# Reading a nanobody interface on a STAS domain-containing protein

Target, a STAS domain-containing protein from Desulfobacteraceae: MEIIQENTKGVEIFSVKGSLDSNTSTEFETRIYAALESGQRKLILNLEDLEYISSAGIRVMLKTTKDLKRMEGTVVLCALQDYVKEVFDIAGFDGYLNIEKSLEEAMVKI

Starting nanobody, with residues numbered sequentially along the chain: EVQLVESGGGLVQAGGSLRLSCVASGITLEGNLLAWYRQPPGNERDWVATILDDFTKYADSVKGRFTVSRDNAKNTLYLQMNSLEPEDTATYYCWDLRESIWGQGTLVTVSS

Every structure and every binding outcome below is a computed estimate drawn from predicted interfaces; none has been measured.

## N32F and F55Q

Q: The first round applies two mutations to the starting design, which is the incumbent for now. N32, in CDR1, hydrogen-bonds to the target's S55. F55, in CDR2, packs on the target's L62, F93 and Y96. What happens when they become phenylalanine and glutamine?

A: The pair comes out far behind in the prediction, and the incumbent stays. The model finds no reliable placement for the variant, so its new contacts can't be read. A likely factor is that Q55 puts a polar side chain where an aromatic one met a largely hydrophobic patch, but N32F changes at the same time and the blame can't be divided.

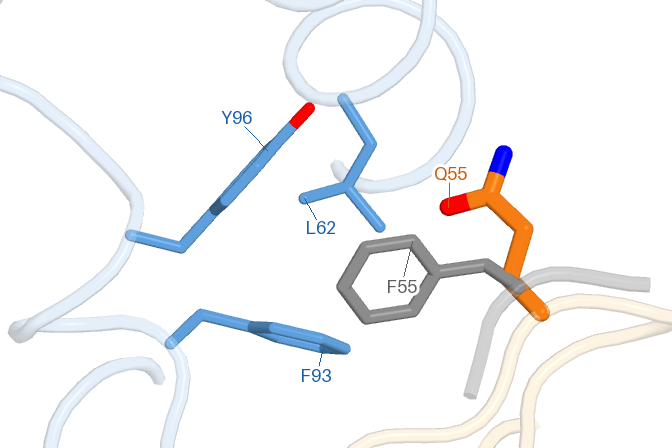
Close-up of F55Q, with the old side chain in gray, the new one in orange and the target's L62, F93 and Y96 in blue. These views use one predicted model apiece and draw its polar contacts as dashes; the discussion ignores those that don't recur across predictions.

## L52M and D53Q

Q: Both mutations sit in CDR2. L52 packs on the target's I58 and R59, and D53 forms a salt bridge with R59. How does the design rank with methionine and glutamine there?

A: It ranks far lower in the prediction, so neither mutation is kept. No trustworthy pose emerges. Glutamine has no charge and can't form a salt bridge with R59, which probably hurts, though the round doesn't separate this from L52M.

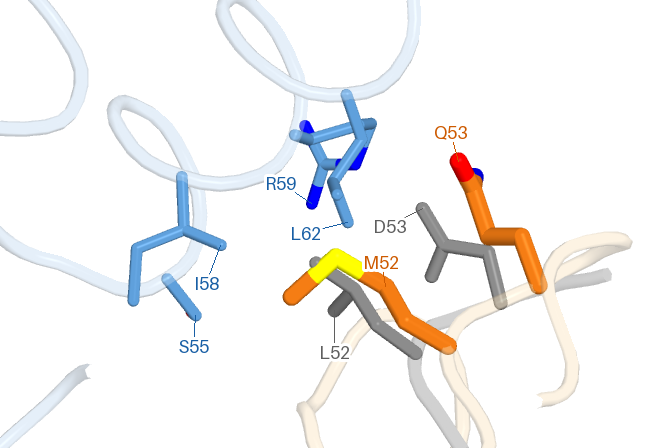
Close-up of L52M and D53Q with the target's S55, I58, R59 and L62.

## L34H and S100N

Q: L34 lies in CDR1 and S100 in CDR3. Neither has a steady contact with the target. Does changing them to histidine and asparagine matter?

A: The double mutant scores above the incumbent in the prediction and replaces it, so H34 and N100 are carried forward. Neither new residue gains a steady target contact. The contacts therefore don't explain the gain, and nothing shows which mutation supplies it.

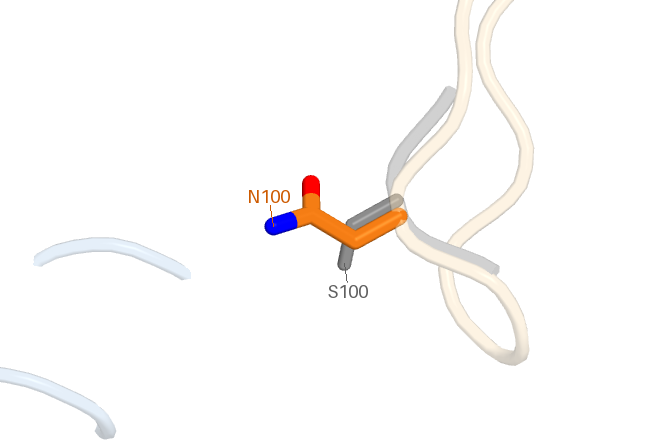
Close-up of S100N, with no target residue close enough to be drawn.

## L33D and W95Y

Q: L33, in CDR1, makes a backbone hydrogen bond to the target's S55, while its side chain packs on I58, A91 and F93. W95, in CDR3, packs on I90. What follows from aspartate at 33 and tyrosine at 95?

A: The change is computed to be strongly unfavorable, and the incumbent holds. The variant has no dependable pose. Aspartate would place a negative charge among hydrophobic target residues, a plausible cost, but W95Y may contribute as well.

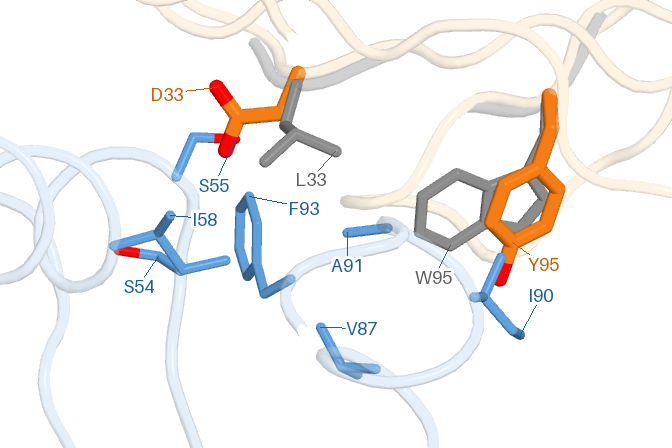
Close-up of L33D and W95Y, laid onto the earlier design's pose, with the target's S54, S55, I58, V87, I90, A91 and F93.

## L33P and L52V

Q: Here L33, with the same contacts as before, becomes proline. L52, which packs on the target's I58 and R59, becomes valine. Where does this pair land?

A: Far below the incumbent in the prediction, so both leucines remain. The binding mode can't be modelled with confidence. Proline is rigid and valine is shorter than leucine, so either could disturb the fit; the round can't say which does.

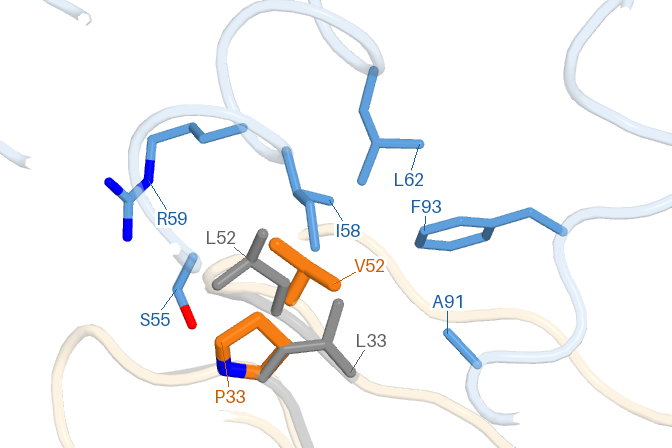
Close-up of L33P and L52V, laid onto the earlier design's pose, with the target's S55, I58, R59, L62, A91 and F93.

## N32V and E99A

Q: N32 still hydrogen-bonds to the target's S55. E99, in CDR3, has no steady target contact. What if they become valine and alanine?

A: This version comes out ahead in the prediction and becomes the incumbent, keeping V32 and A99. V32 has only a marginal contact with S55, and A99 has none. Elsewhere, the side chain of K57 gains a hydrogen bond to the backbone of the target's D94, while L33 stops packing on I58 and A91. The new K57 bond may help, but the contacts don't clearly account for the gain or assign it to one mutation.

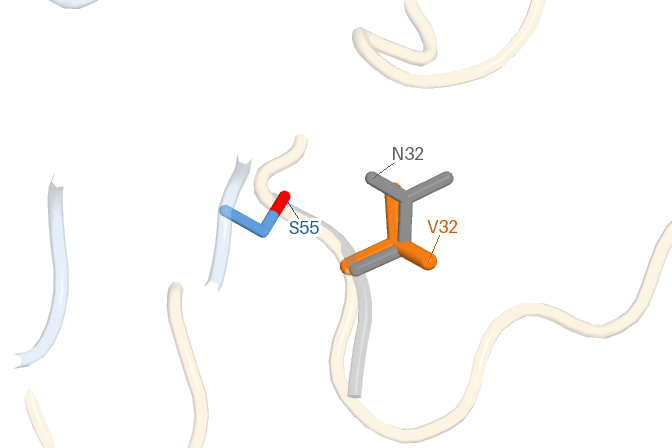
Close-up of N32V with the target's S55.

## T50F and W95Y

Q: T50, in CDR2, hydrogen-bonds through its side chain to the backbone of the target's A91 and also packs on A91. W95 packs on I90. Can phenylalanine and tyrosine take over?

A: Predicted affinity is much lower, and the incumbent is unchanged. The new contacts are too uncertain to describe. Phenylalanine is far larger than threonine and has no side-chain group for that hydrogen bond, a likely problem, though W95Y is again in the mix.

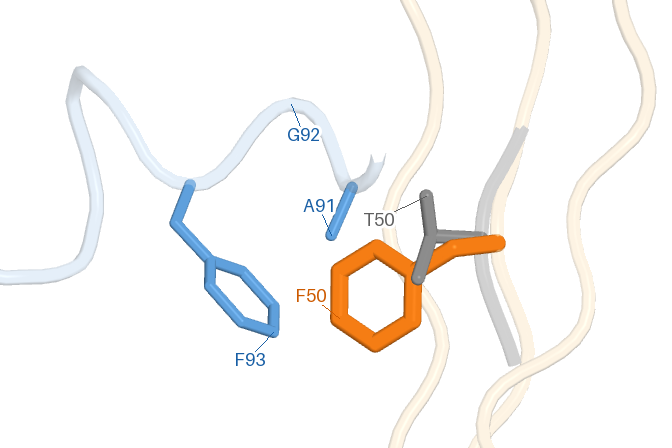
Close-up of T50F, laid onto the earlier design's pose, with the target's A91, G92 and F93.

## A35T and W95G

Q: A35, in CDR1, makes only a slight contact with the target's I90, on which W95 also packs. How do threonine and glycine do in their places?

A: The pair scores far below the incumbent in the prediction and is dropped. The model doesn't settle on a clear arrangement. Glycine has no side chain to replace tryptophan's broad aromatic surface, which probably counts against it, but A35T isn't tested apart from it.

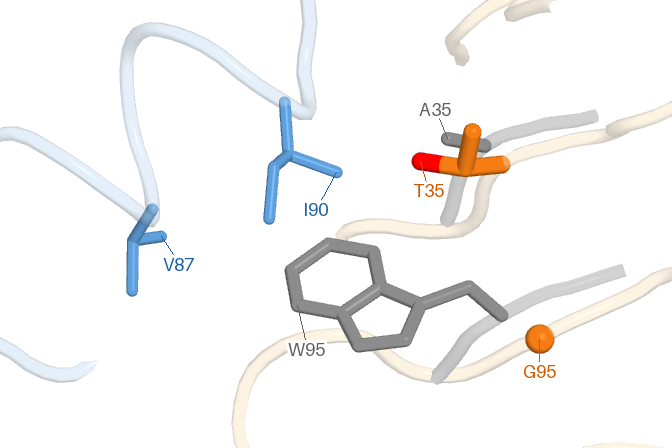
Close-up of W95G and A35T with the target's V87 and I90.

## A35N and L52M

Q: A35, lightly touching the target's I90, becomes asparagine. L52, packed on I58 and R59, becomes methionine. Is this combination tolerated?

A: It is computed to be highly unfavorable, so the incumbent stands. No firm pose is available. Asparagine is larger and more polar than alanine, which may not suit a spot beside I90; the share owed to L52M is unknown.

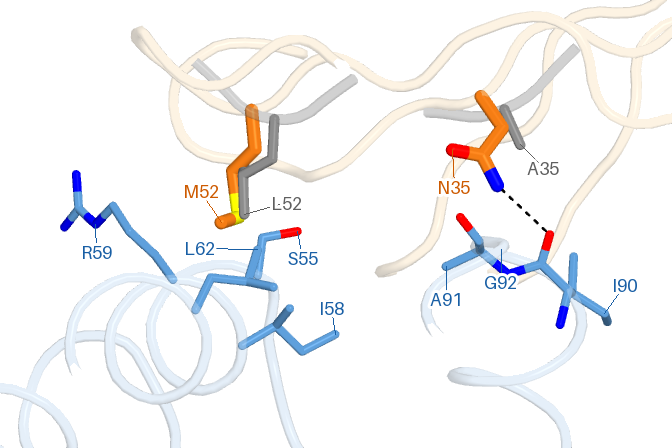
Close-up of L52M and A35N with the target's S55, I58, R59, L62, I90, A91 and G92.

## K57L and R98A

Q: K57, in CDR2, uses its side chain to hydrogen-bond to the backbone of the target's G92 and D94, and it packs on Y96. R98, in CDR3, has no steady target contact. What comes of leucine and alanine here?

A: The double mutant ranks higher in the prediction and becomes the incumbent, with L57 and A98 carried forward. L57 gives up the hydrogen bonds but packs on F93 and Y96, while A98 touches nothing steadily. W47 gains a side-chain hydrogen bond to the backbone of A91, and F55 stops packing on F93. A hydrophobic side chain plausibly suits the two aromatic residues, though R98A may share the credit.

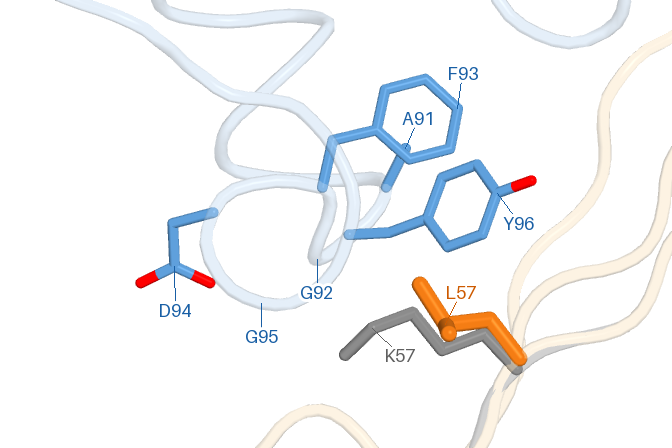
Close-up of K57L with the target's A91, G92, F93, D94, G95 and Y96.

## L52V and F55W

Q: L52 packs on the target's I58 and R59, and F55 on L62 and Y96. What does the prediction make of valine and tryptophan?

A: The variant falls far behind, and the incumbent remains. V52 keeps R59 but loses I58, as might be expected of a shorter side chain. W55 keeps L62, loses Y96 and reaches K63 and K66. L33 now packs on I58 and A91, and D53 on R59, so additional contacts don't guarantee a better prediction.

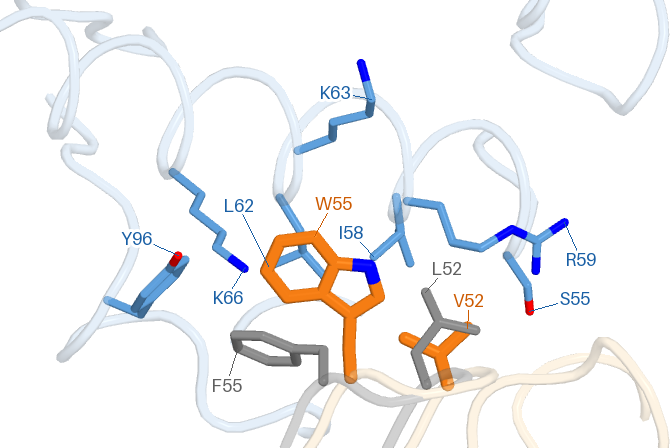
Close-up of F55W and L52V with the target's S55, I58, R59, L62, K63, K66 and Y96.

## F55Q and L97P

Q: F55Q returns, now beside L97P in CDR3. F55 packs on the target's L62 and Y96, and L97 on V87. How does this pair compare?

A: Predicted affinity drops sharply, so both mutations are discarded. The complex isn't modelled confidently. Trading two hydrophobic side chains for polar glutamine and rigid proline is a reasonable suspect, without showing which matters more.

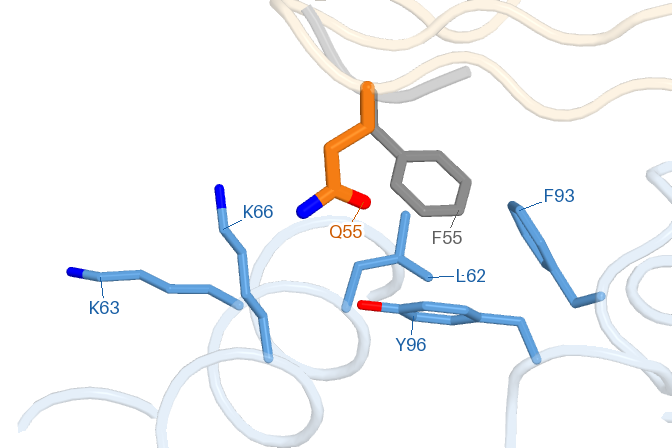
Close-up of F55Q with the target's L62, K63, K66, F93 and Y96.

## A35Y and L57F

Q: A35 barely meets the target's I90, while L57 packs on F93 and Y96. Would larger aromatic residues at both positions rank higher or lower?

A: Much lower in the prediction; the incumbent keeps its place. Y35 does pack on I90 and A91, and F57 packs on L62, F93 and Y96. Yet Y37 loses both its hydrogen bond to the I90 backbone and its packing there, and L33 loses F93. The bulk of Y35 may crowd its neighbors, although L57F could also play a part.

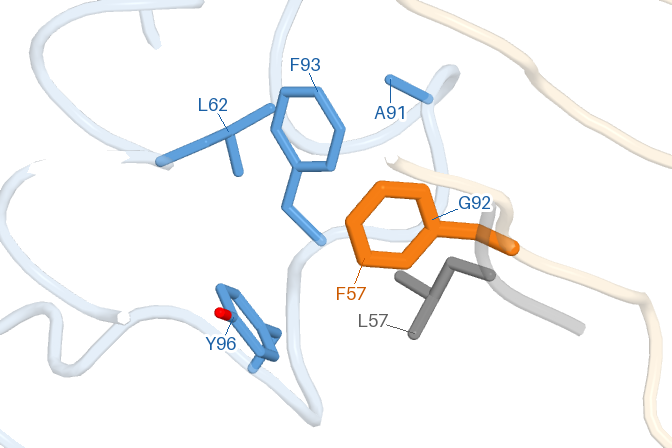
Close-up of L57F with the target's L62, A91, G92, F93 and Y96.

## L33V and F55L

Q: L33 bonds through its backbone to the target's S55 and packs on F93. F55 packs on L62 and Y96. Do valine and leucine, both still hydrophobic, serve as well?

A: The pair scores below the incumbent in the prediction, a clear loss but not among the largest. V33 keeps the backbone bond and packs on S55, I58 and F93; L55 keeps L62 and Y96. However, W47 loses its hydrogen bond to the A91 backbone and its packing on A91. That loss probably matters, but it can't be traced to one mutation.

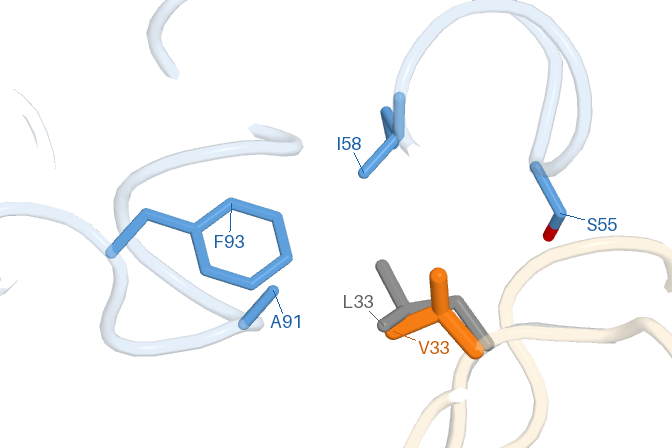
Close-up of L33V with the target's S55, I58, A91 and F93.

## T28M and A98Q

Q: T28, in CDR1, and A98, in CDR3, have no steady contact with the target. What do methionine and glutamine change?

A: Almost nothing: the variant comes out level with the incumbent in the prediction and isn't adopted. The new residues have no steady target contact either, which fits the flat result.

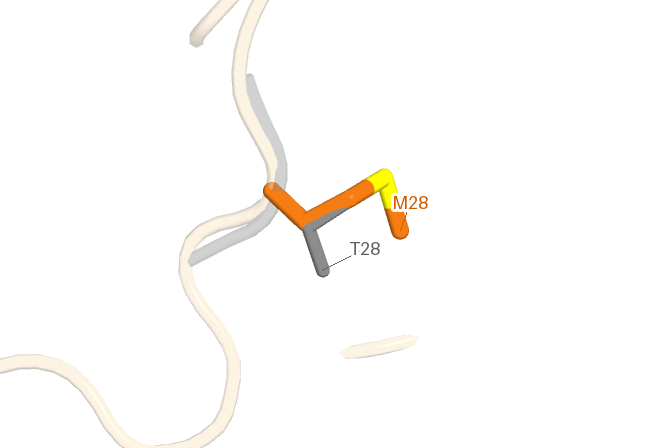
Close-up of T28M, with no target residue close enough to be drawn.

## T50K and F55L

Q: T50 hydrogen-bonds to the backbone of the target's A91 and packs on A91, while F55 packs on L62 and Y96. How do lysine and leucine rank?

A: Far lower in the prediction, leaving the incumbent as it was. No reliable contacts can be listed. Lysine is longer than threonine and charged, so it may fit poorly against A91, but F55L confounds the reading.

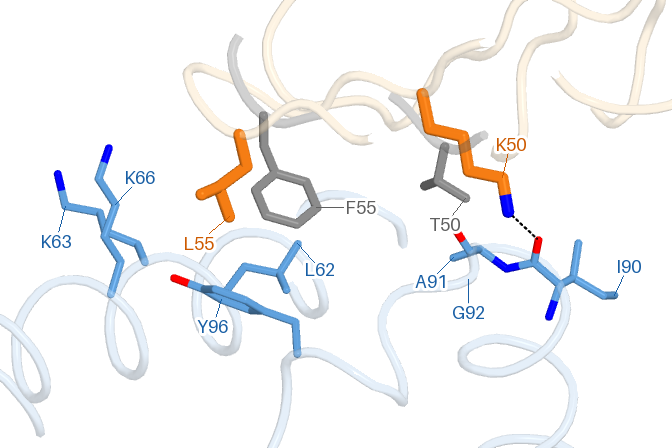
Close-up of T50K and F55L with the target's L62, K63, K66, I90, A91, G92 and Y96.

## L33I and L57V

Q: L33 makes its backbone bond to the target's S55 and packs on F93; L57 packs on F93 and Y96. Are isoleucine and valine adequate stand-ins?

A: The prediction puts them far behind, and the leucines stay. I33 keeps the backbone bond and packs on S55, I58 and F93, but the smaller V57 loses Y96. W47 also loses its hydrogen bond and packing at A91, and L52 loses I58. Hydrophobic character alone seems insufficient; side-chain shape probably counts too.

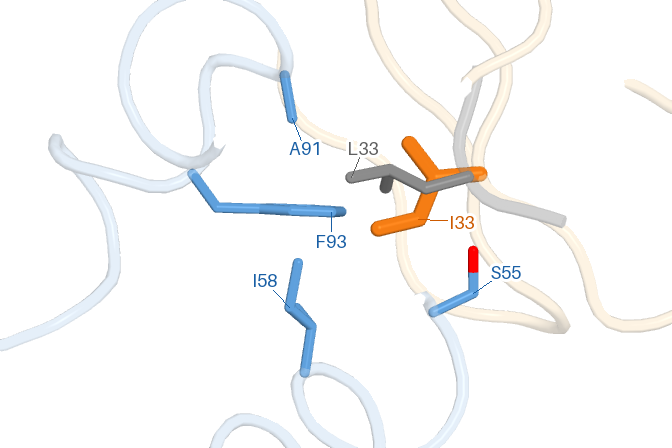
Close-up of L33I with the target's S55, I58, A91 and F93.

## L33H and W95P

Q: L33 has the same contacts as in the previous round, and W95 packs on the target's I90. What do histidine and proline bring?

A: A prediction far below the incumbent. H33 keeps the backbone bond and F93, and adds a side-chain hydrogen bond to S55. P95 has no steady target contact, while Y37 stops packing on I90, F55 on Y96 and L97 on V87. The lost hydrophobic packing likely outweighs the added bond, with neither mutation isolated.

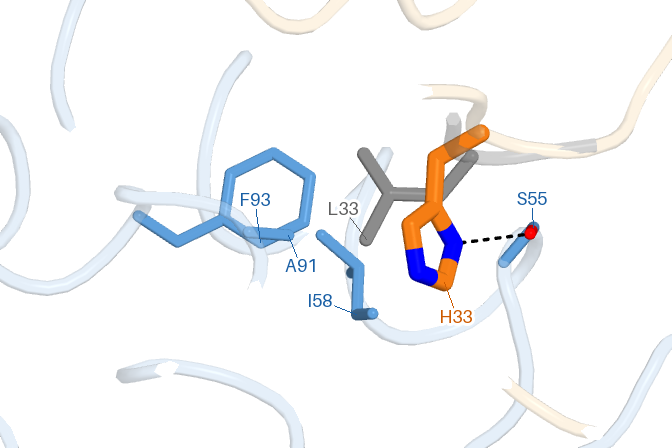
Close-up of L33H with the target's S55, I58, A91 and F93.

## T50Y and L52N

Q: T50 holds its hydrogen bond and packing at the target's A91, and L52 packs on I58 and R59. What is the result of tyrosine and asparagine?

A: The variant is computed to be far less favorable, so the incumbent is retained. Its pose is too uncertain to interpret. Tyrosine is much bulkier than threonine, and asparagine is polar where leucine packed; either may be at fault.

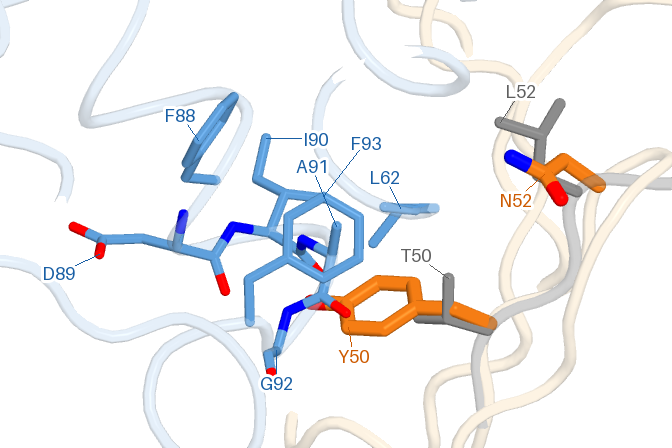
Close-up of T50Y and L52N, laid onto the earlier design's pose, with the target's L62, F88, D89, I90, A91, G92 and F93.

## The best design

The overall best carries N32V, L34H, K57L, R98A, E99A and S100N, and it ranks far above the starting design in the prediction: EVQLVESGGGLVQAGGSLRLSCVASGITLEGVLHAWYRQPPGNERDWVATILDDFTLYADSVKGRFTVSRDNAKNTLYLQMNSLEPEDTATYYCWDLAANIWGQGTLVTVSS

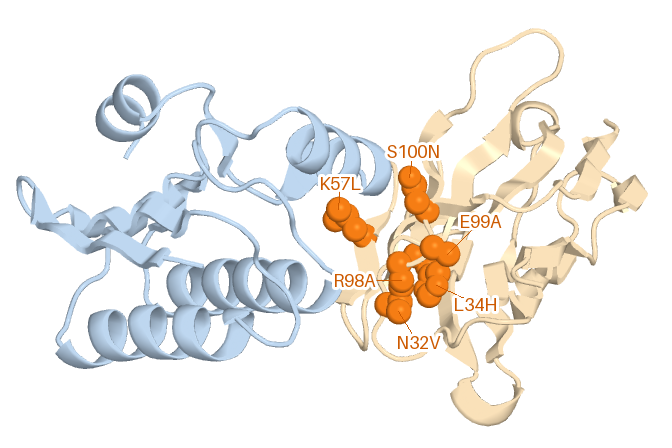
The whole final complex, with the target in pale blue, the binder in pale orange and the side chains that differ from the start as orange spheres.

## What this target wants from a binder

The predictions favor a mostly hydrophobic binding face with a few well-placed polar contacts. In CDR2, they favor leucine at 52 against the target's I58 and R59, phenylalanine at 55 against L62 and Y96, and leucine at 57 against F93 and Y96. D53 supplies a negative charge for R59; its only replacement, glutamine, fares badly alongside L52M. T50 is best left small and able to hydrogen-bond to the A91 backbone, since phenylalanine, lysine and tyrosine all come in losing pairs.

In CDR1, L33 outranks every substitute tried, including valine and isoleucine, and A35 is best kept small. Position 32 accepts valine despite the weaker contact with S55. In CDR3, W95 covers I90 and L97 meets V87; no tested replacement for either appears in a favorable round. The framework residues Y37 and W47 are never mutated, but they hold I90, A91 and G92, and several losing variants disturb them.

Positions 34, 98, 99 and 100 lack steady target contacts, yet their mutations accompany predicted gains, for reasons the contacts leave open. What to avoid is polar, charged or misshapen replacements at the packed positions. Because mutations come in pairs throughout, these lessons describe tendencies, not the proven effect of any single residue.